# A nanobody against a SUF system Fe-S cluster assembly regulator

The target is a SUF system Fe-S cluster assembly regulator from Gammaproteobacteria.

Target sequence: MLKISKLLDYGLLVVVTIAQNDSNPYSAAKIAEFTGLNIPTVRKLLNQLSLANIVTSKRGIEGGYTLVSDSRDITVLDIVKCVEKDVNLTECCDLQKKCSLGNCMVSGYWKVLNSQLLSLLSKTSIYDIVNNKDKS

Starting nanobody sequence: EVQLVESGGGLVQTGDSLRLSCAASGSTIYINPMAWFRQAPGKQRELVARVTYLGTIDYADFAKVRFTISRDTAKQTVYLQMSSLRPEDTAVYYCAVLTPRGDYWGQGTQVTVSS

Computed backbone of the complex, before any changes:
């Protein structure tokens, strides 16, 4: 069964929270309070997102985090790549590794499915999530 | 287009228990915190309890011992279990979804506690 990792779920929650708050940026502490995540987890995620050029911090009295780009231009795949090492469904989909079964008869099907998964993730923007355009 | 419908209010006696429910519908509400507030006659609306998407709870001091908030994210429903009710708990109880851009409120449900 395919499951979203906790770290991916948390990363999406942080980014969506920032995206909802364009005019009143939240600090790391406020993001933690709003999301219910502990502050160390939020700081780790914000650091990863900042290194990937997804978020940036503002200095000043009302300092906080904002998106670097329009939320329409940030995809779920961008967040997955930021917080996950590997986005492949199986080892067979990793072009640098051979399938553990050798001449796997179904390896071609997994490569197609993996490409379709990545395509789906690249089509959903953070804007879509904030405006409830993902599935019901 | 966030809609909130409270239920479960009514007239009860001192010492009774009562469970309030709030069903929420509309966009993005499942990832935002939900809360119960109350407003007694002539008083300002005050937080009773708040629960985040991840289940972190914050209670007002008066509610910590006697009230329990819970959330069913799958049903988009939040509950307030009130026990050992007192006349000073008499108020209109409001359900809310708290968002960075502004809060959404239900119509409220009356809770009346007689002595």
């Amino acid at each position: 069964m395919l499951k979203i990792s906790k770290l991916l779920d948390y990363g999406l929650l942080v980014v969506v929270t920032i995206a909802q708050n364009d005019s009143n940026p939240y600090s790391a502490a406020k993001i933690a309070e709003f999301t219910g995540l502990n502050i160390p987890t939020v700081r780790k995620l914000l650091n990863q997102l900042s290194l990937a050029n997804i978020v940036t911090s503002k200095r000043g009295i009302e300092g906080g985090y904002t998106l670097v780009s329009d939320s329409r231009d940030i995809t779920v795949l961008d967040i997955v790549k930021c917080v996950e090492k590997d986005v492949n469904l199986t080892e067979c989909c990793d072009l640098q590794k051979k399938c553990s079964l050798g001449n796997c008869m179904v390896s071609g099907y997994w490569k197609v499915l993996n490409s379709q998964l990545l395509s789906l993730l690249s089509k959903t923007s953070i804007y879509d999530i904030v405006n409830n355009k993902d599935k019901s | 287009e966030v809609q909130l419908v409270e239920s479960g209010g009514g007239l009860v006696q001192t010492g009774d228990s009562l469970r309030l429910s709030c069903a929420a519908s509309g966009s993005t509400i499942y990832i935002n915190p939900m809360a119960w507030f109350r407003q007694a006659p002539g008083k300002q609306r005050e937080l009773v309890a708040r629960v985040t998407y991840l289940g972190t709870i914050d209670y007002a001091d008066f509610a910590k011992v006697r009230f329990t908030i819970s959330r069913d994210t799958a049903k988009q429903t939040v509950y307030l279990q009130m026990s050992s009710l007192r006349p000073e708990d008499t108020a209109v109880y409001y359900c809310a979804v708290l968002t960075p851009r502004g809060d959404y409120w239900g119509q409220g449900t009356q809770v009346t506690v007689s002595s």

The site on the target includes a helix bearing L13, V16 and Q20, a loop containing N21, D22, S23 and Y26, and the helical residues E33, F34 and T35, which lead into G36 and L37. The nanobody meets it with all three binding loops, CDR1, CDR2 and CDR3. Numbering runs sequentially along each chain and follows no antibody scheme.

Every structure here, and every gain, loss or lack of change, is a computed estimate rather than a measurement. Each round makes one mutation in the best design so far.

## CDR2 and the target surface around G36

Problem: Round 1 changes L to A at position 54 of the binder, in CDR2. What does the smaller side chain do?

Solution: The mutation is predicted to be tolerated, with no clear gain, and is not kept. L54 rests against target Y10, L13 and L37. A54 instead touches target G36 and forms a backbone-to-backbone hydrogen bond with target T35, whose backbone also gains a bond from binder T52. The new bonds may roughly repay the lost hydrophobic contact.

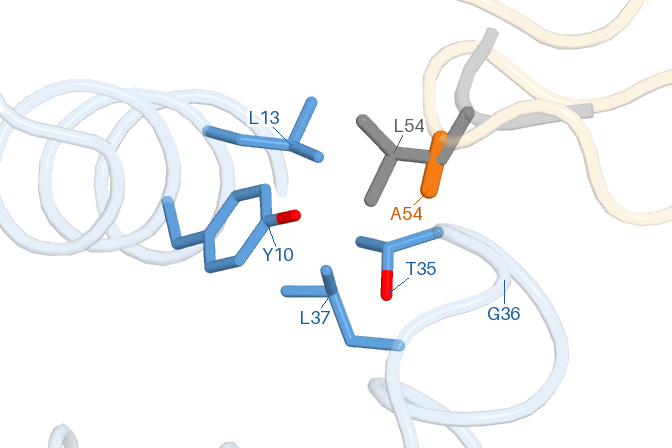
L to A at position 54, with the old side chain gray, the new one orange, and target Y10, L13, T35, G36 and L37 blue. Dashes in these pictures mark polar contacts in a single prediction; the text goes by what most predictions agree on, which may be fewer bonds.

Problem: How does T to P at position 56, also in CDR2, fare in round 2?

Solution: It comes out behind in the prediction. T56 lies against target G36 and hydrogen-bonds to its backbone, whereas P56 cannot be placed reliably. Proline has no hydroxyl and restricts the backbone, and either could explain the loss.

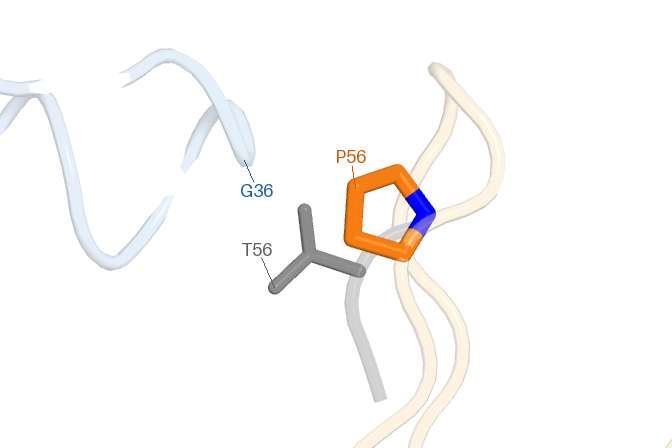
T to P at position 56, beside target G36.

## CDR3 and target Q20 to D22

Problem: Round 3 tries R to K at position 101, in CDR3. Does the kind of positive side chain matter?

Solution: Predicted binding is essentially unchanged, so R101 stays. Arginine touches target Q20, hydrogen-bonds to its backbone and forms a salt bridge with target D22. Lysine keeps only the packing against Q20, which suggests that arginine's polar contacts bring little net benefit.

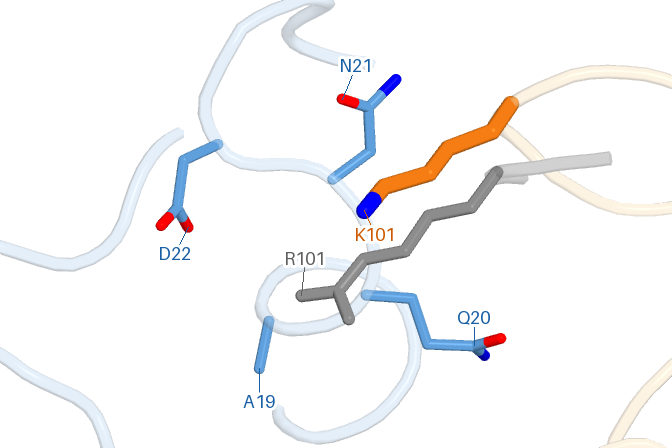
R to K at position 101, with target A19 through D22.

Problem: What follows from R to N at position 101 in round 4?

Solution: The mutation is predicted to improve binding and is carried forward. The salt bridge goes, as does the contact of binder T28 with target V130, but N101 hydrogen-bonds to the backbones of target Q20 and D22 and to the D22 side chain. A short, neutral amide seems to match this loop better than a long, flexible cation.

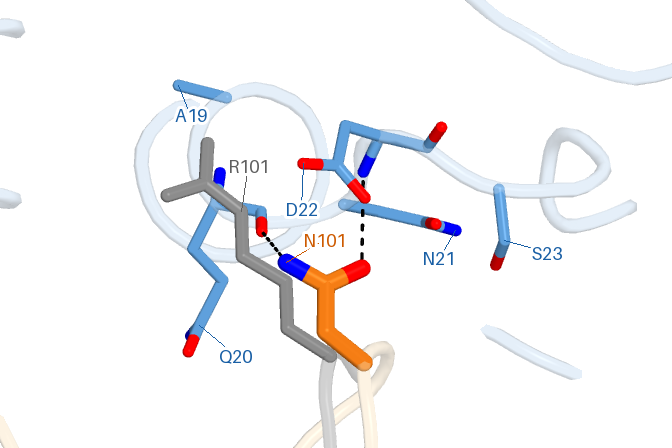
R to N at position 101, with target A19 through S23.

## CDR1 and CDR2 along target F34 to L37

Problem: Round 5 makes N to L at position 32, in CDR1. How does a nonpolar residue of similar size compare?

Solution: It is strongly disfavored by the calculation. N32 hydrogen-bonds to target Q20 while leaning on target F34, and the model finds no dependable placement for L32. Leucine cannot make that hydrogen bond, a likely source of the penalty.

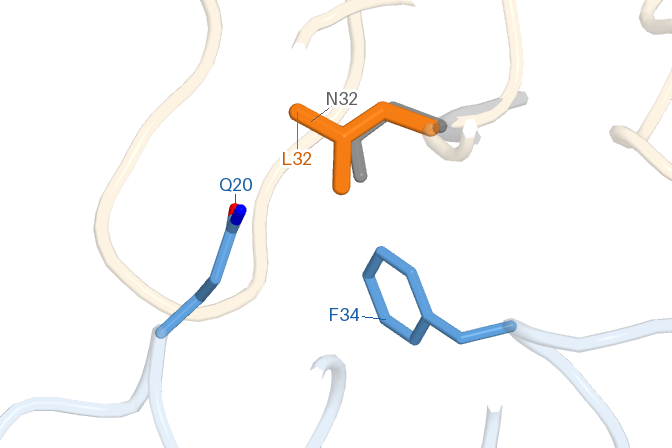
N to L at position 32, near target Q20 and F34.

Problem: In round 6, what is the effect of T to I at position 56, in CDR2?

Solution: It is predicted to be severely damaging. T56 bonds to the backbone of target G36, while the position of I56 is uncertain. Isoleucine retains threonine's branching but, like proline, lacks its hydroxyl, so both results point to that group.

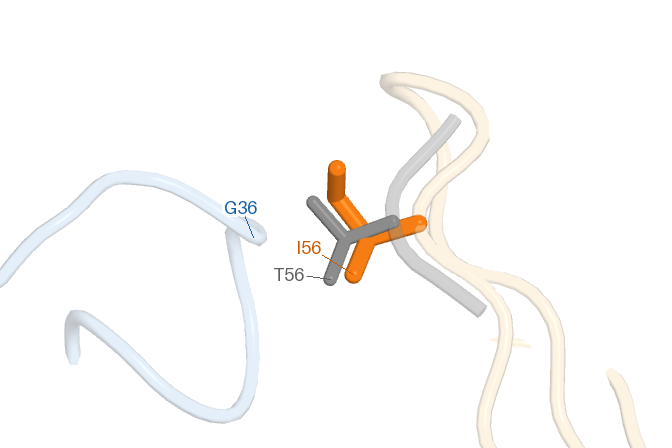
T to I at position 56, beside target G36.

Problem: Round 7 keeps a polar residue in CDR1, with N to T at position 32. What happens?

Solution: The design comes out far behind in the prediction. T32 has no well-defined arrangement to replace the contacts of N32 with target Q20 and F34. Taken with leucine, this suggests that the position needs both the reach and the hydrogen bonding of asparagine.

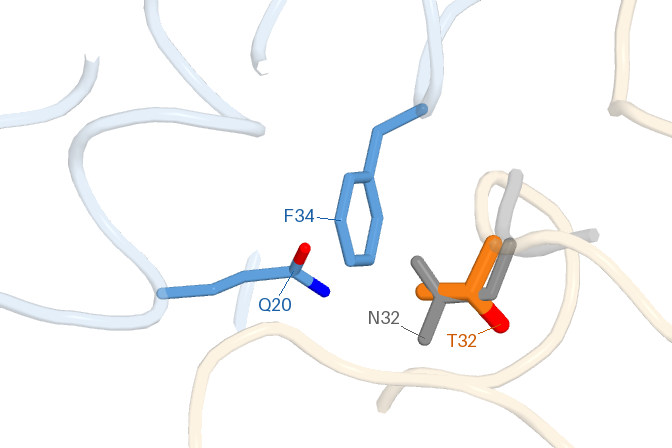
N to T at position 32, near target Q20 and F34.

Problem: T to S at position 52 removes a methyl group from CDR2. How does round 8 turn out?

Solution: The mutation is predicted to impair binding, and T52 remains. Threonine sits against target T35 and G36, and serine exchanges that packing for a hydrogen bond to the T35 backbone. The close fit afforded by the methyl appears to be worth more than the bond.

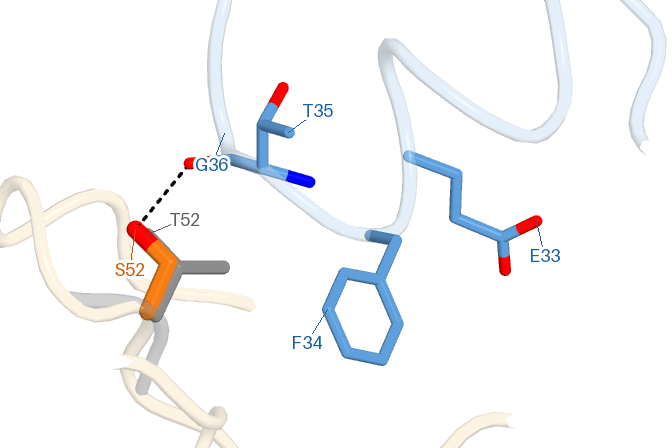
T to S at position 52, with target E33 through G36.

Problem: Round 9 repeats L to A at position 54, now in a binder carrying N101. What is the result?

Solution: This time it is favored by the calculation and joins the best design so far. Leucine's contacts with target Y10 and L13 disappear, while A54 touches target G36 and L37 and bonds backbone to backbone with target T35. Binder T52 gains a bond to the T35 backbone, binder T28 regains target V130, and binder N101 trades its bond to the target D22 side chain for packing.

Unlike in round 1, alanine keeps the L37 contact, which may help. The contacts do not show how that depends on position 101, but a neutral mutation can evidently fare differently in a new background.

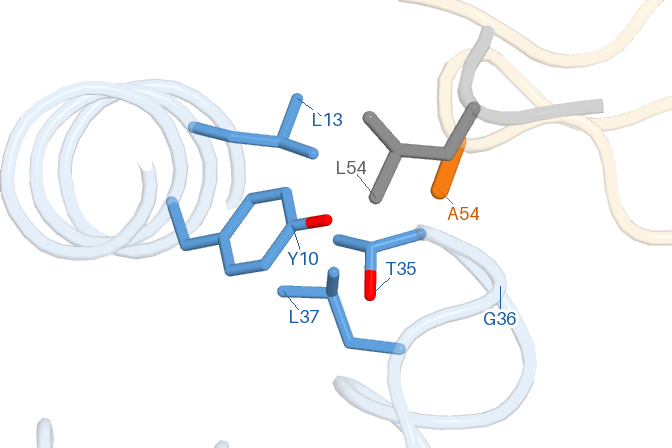
L to A at position 54, with target Y10, L13 and T35 through L37.

## CDR3 and CDR1 around target Q20 and F34

Problem: What does N to H at position 101, in CDR3, do in round 10?

Solution: It is predicted to destabilize the complex greatly. N101 bonds to the backbones of target Q20 and D22 and rests on D22, whereas H101 cannot be located with confidence. Histidine can also form hydrogen bonds, but its rigid ring may not fit where an amide or a flexible chain does.

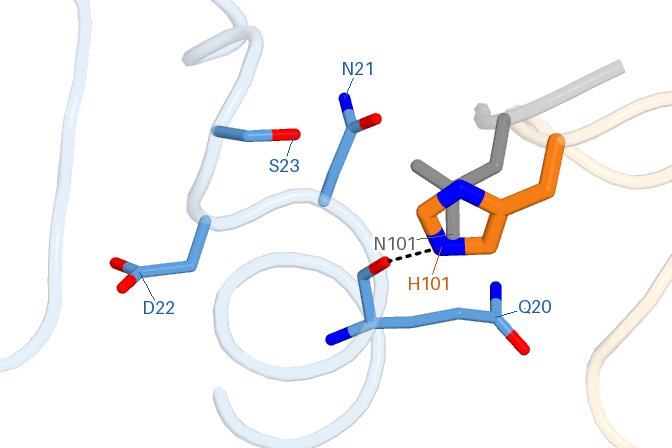
N to H at position 101, with target Q20 through S23.

Problem: Round 11 introduces P to K at position 33, in CDR1. How does the design respond?

Solution: The calculation heavily disfavors it. P33 lies against the aromatic target residue F34, and K33 has no trustworthy placement. Proline probably supplies both a compact nonpolar surface and a fixed loop shape, which a flexible, charged lysine would give up.

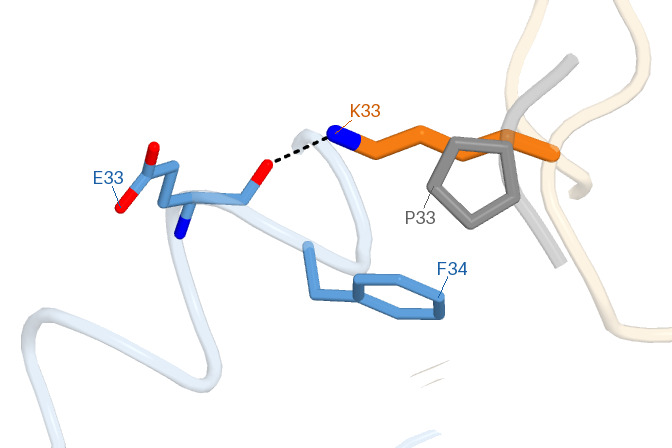
P to K at position 33, near target E33 and F34.

## CDR2, CDR1 and the target helix bearing L13

Problem: Round 12 enlarges an aromatic residue of CDR2, with Y to W at position 53. What is the outcome?

Solution: Tryptophan comes out behind in the prediction. Y53 touches target L13, and W53 reaches target Y10 as well. The added contact does not explain the decline, though the larger ring may be awkward to accommodate.

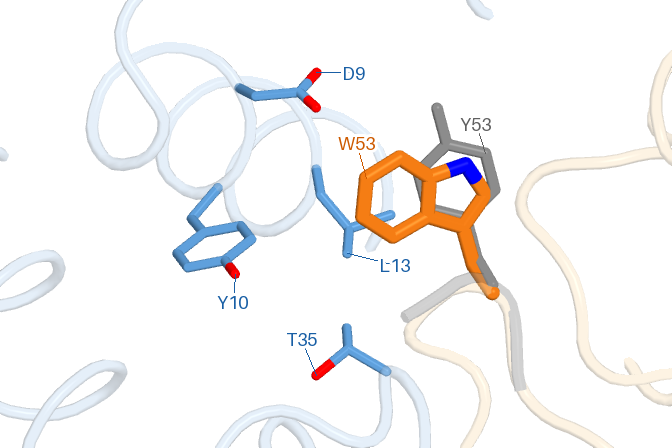
Y to W at position 53, with target D9, Y10, L13 and T35.

Problem: How does Y to K at position 30, in CDR1, perform in round 13?

Solution: It is predicted to impair binding. Neither residue holds a steady contact with the target, so the effect may be indirect. In CDR3, P100 loses a backbone hydrogen bond with target S23, and N101 switches from packing against target D22 to bonding with its side chain. Tyrosine might help support the binder's loops.

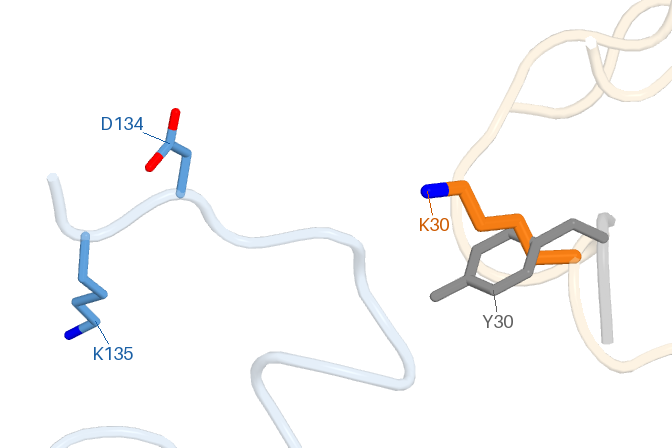
Y to K at position 30, with target D134 and K135.

Problem: Round 14 tries Y to P at position 53, in CDR2. What does a small, rigid ring do here?

Solution: Proline is predicted to stabilize the complex and is kept. It preserves tyrosine's contact with target L13 and adds one with target T35. Its compact ring seems to suit the space between them, and it may steady the neighboring backbone of binder A54 for bonding to T35.

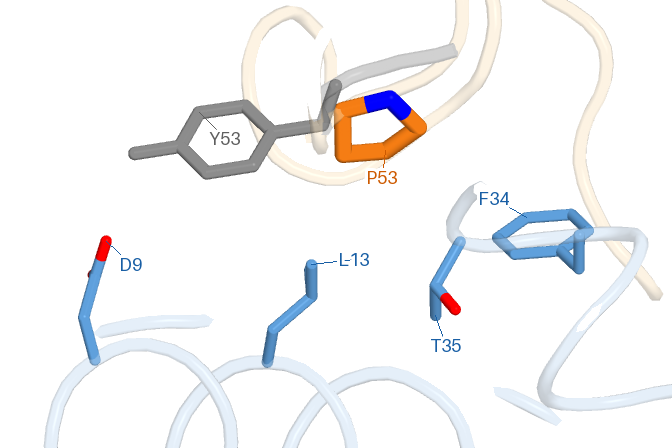
Y to P at position 53, with target D9, L13, F34 and T35.

Problem: What comes of P to L at position 53 in round 15?

Solution: The mutation is predicted to be highly damaging. L53 still touches target L13 but loses target T35, and the backbone bond between binder A54 and T35 breaks. Since A54 makes that bond beside tyrosine too, proline is not essential to it, and leucine's branched shape may instead push the loop out of position.

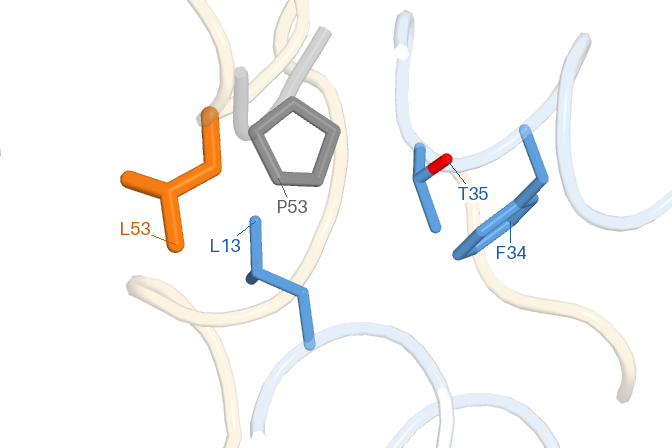
P to L at position 53, near target L13, F34 and T35.

Problem: Round 16 places I to W at position 31, in CDR1. What does the extra bulk change?

Solution: It is predicted to be tolerated without advantage, so I31 stays. Isoleucine touches target V16, while tryptophan spreads over target L12, L13, V16 and I129. The contacts leave unexplained why this wider hydrophobic footprint brings no gain.

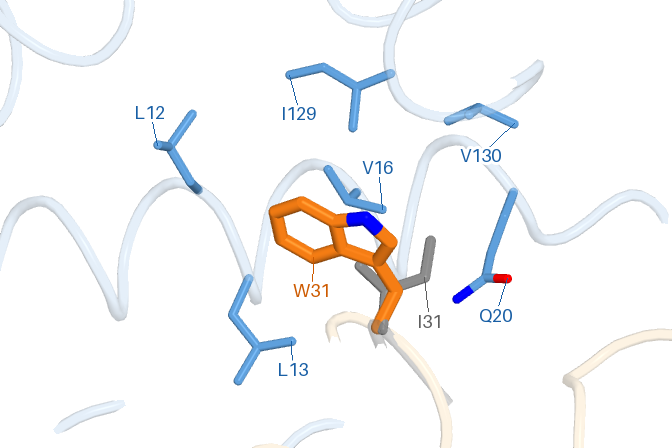
I to W at position 31, with target L12, L13, V16 and I129.

## CDR3 and its surroundings at target Q20

Problem: In round 17, how does T to S at position 99, in CDR3, compare?

Solution: The two come out about level in the prediction, and T99 is retained. Threonine only grazes target Q20 and F34, and serine only brushes F34. With so little contact, this methyl seems to matter less than the one at position 52.

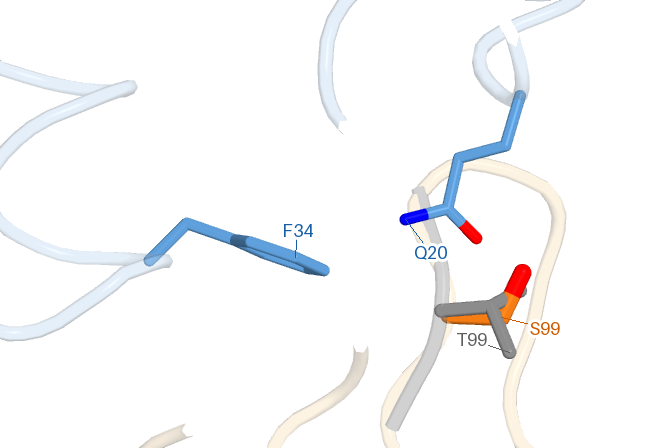
T to S at position 99, near target Q20 and F34.

Problem: Round 18 restores a starting residue, with N to R at position 101. How does it fare alongside the altered CDR2?

Solution: The reversal is disfavored by the calculation. R101 touches target Q20 and bonds to its backbone, but lacks asparagine's packing and backbone bond with target D22, and its earlier salt bridge does not return. Binder P100 also loses its backbone bond with target S23. As in round 4, asparagine appears to fit this loop more closely.

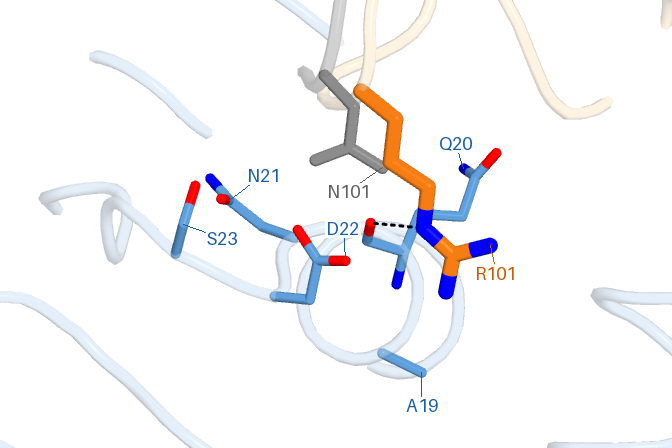
N to R at position 101, with target A19 through S23.

## The whole interface

The best design overall carries Y to P at position 53, L to A at position 54 and R to N at position 101. It comes out far ahead of the starting nanobody in the prediction, and its interface is modelled with confidence.

Final sequence: EVQLVESGGGLVQTGDSLRLSCAASGSTIYINPMAWFRQAPGKQRELVARVTPAGTIDYADFAKVRFTISRDTAKQTVYLQMSSLRPEDTAVYYCAVLTPNGDYWGQGTQVTVSS

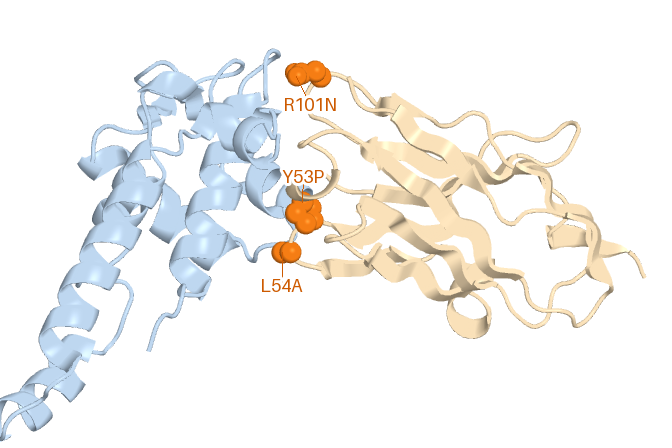
The whole final complex, with the target pale blue, the binder pale orange and the side chains that differ from the start as orange spheres.

Against this target, the predictions favor compact residues that hydrogen-bond to its backbone or pack closely beside it. In CDR2, that means threonine at 52 and alanine at 54 engaging target T35, threonine at 56 bonding to target G36, and proline at 53 against target L13 and T35. In CDR3, they favor asparagine at 101 for the backbone of target Q20 and D22. Its neighbor P100 touches target Q20, N21, Y26 and F34, though no mutation tests it. In CDR1, they favor asparagine at 32 for target Q20 and F34, and proline at 33 for F34. Position 31 accepts isoleucine or tryptophan, and position 99 threonine or serine.

The predictions argue against leucine or threonine at 32, lysine at 30 or 33, serine at 52, tryptophan or leucine at 53, proline or isoleucine at 56, and histidine or a return to arginine at 101. Overall, they favor a close, hydrogen-bonded fit over added bulk or positive charge.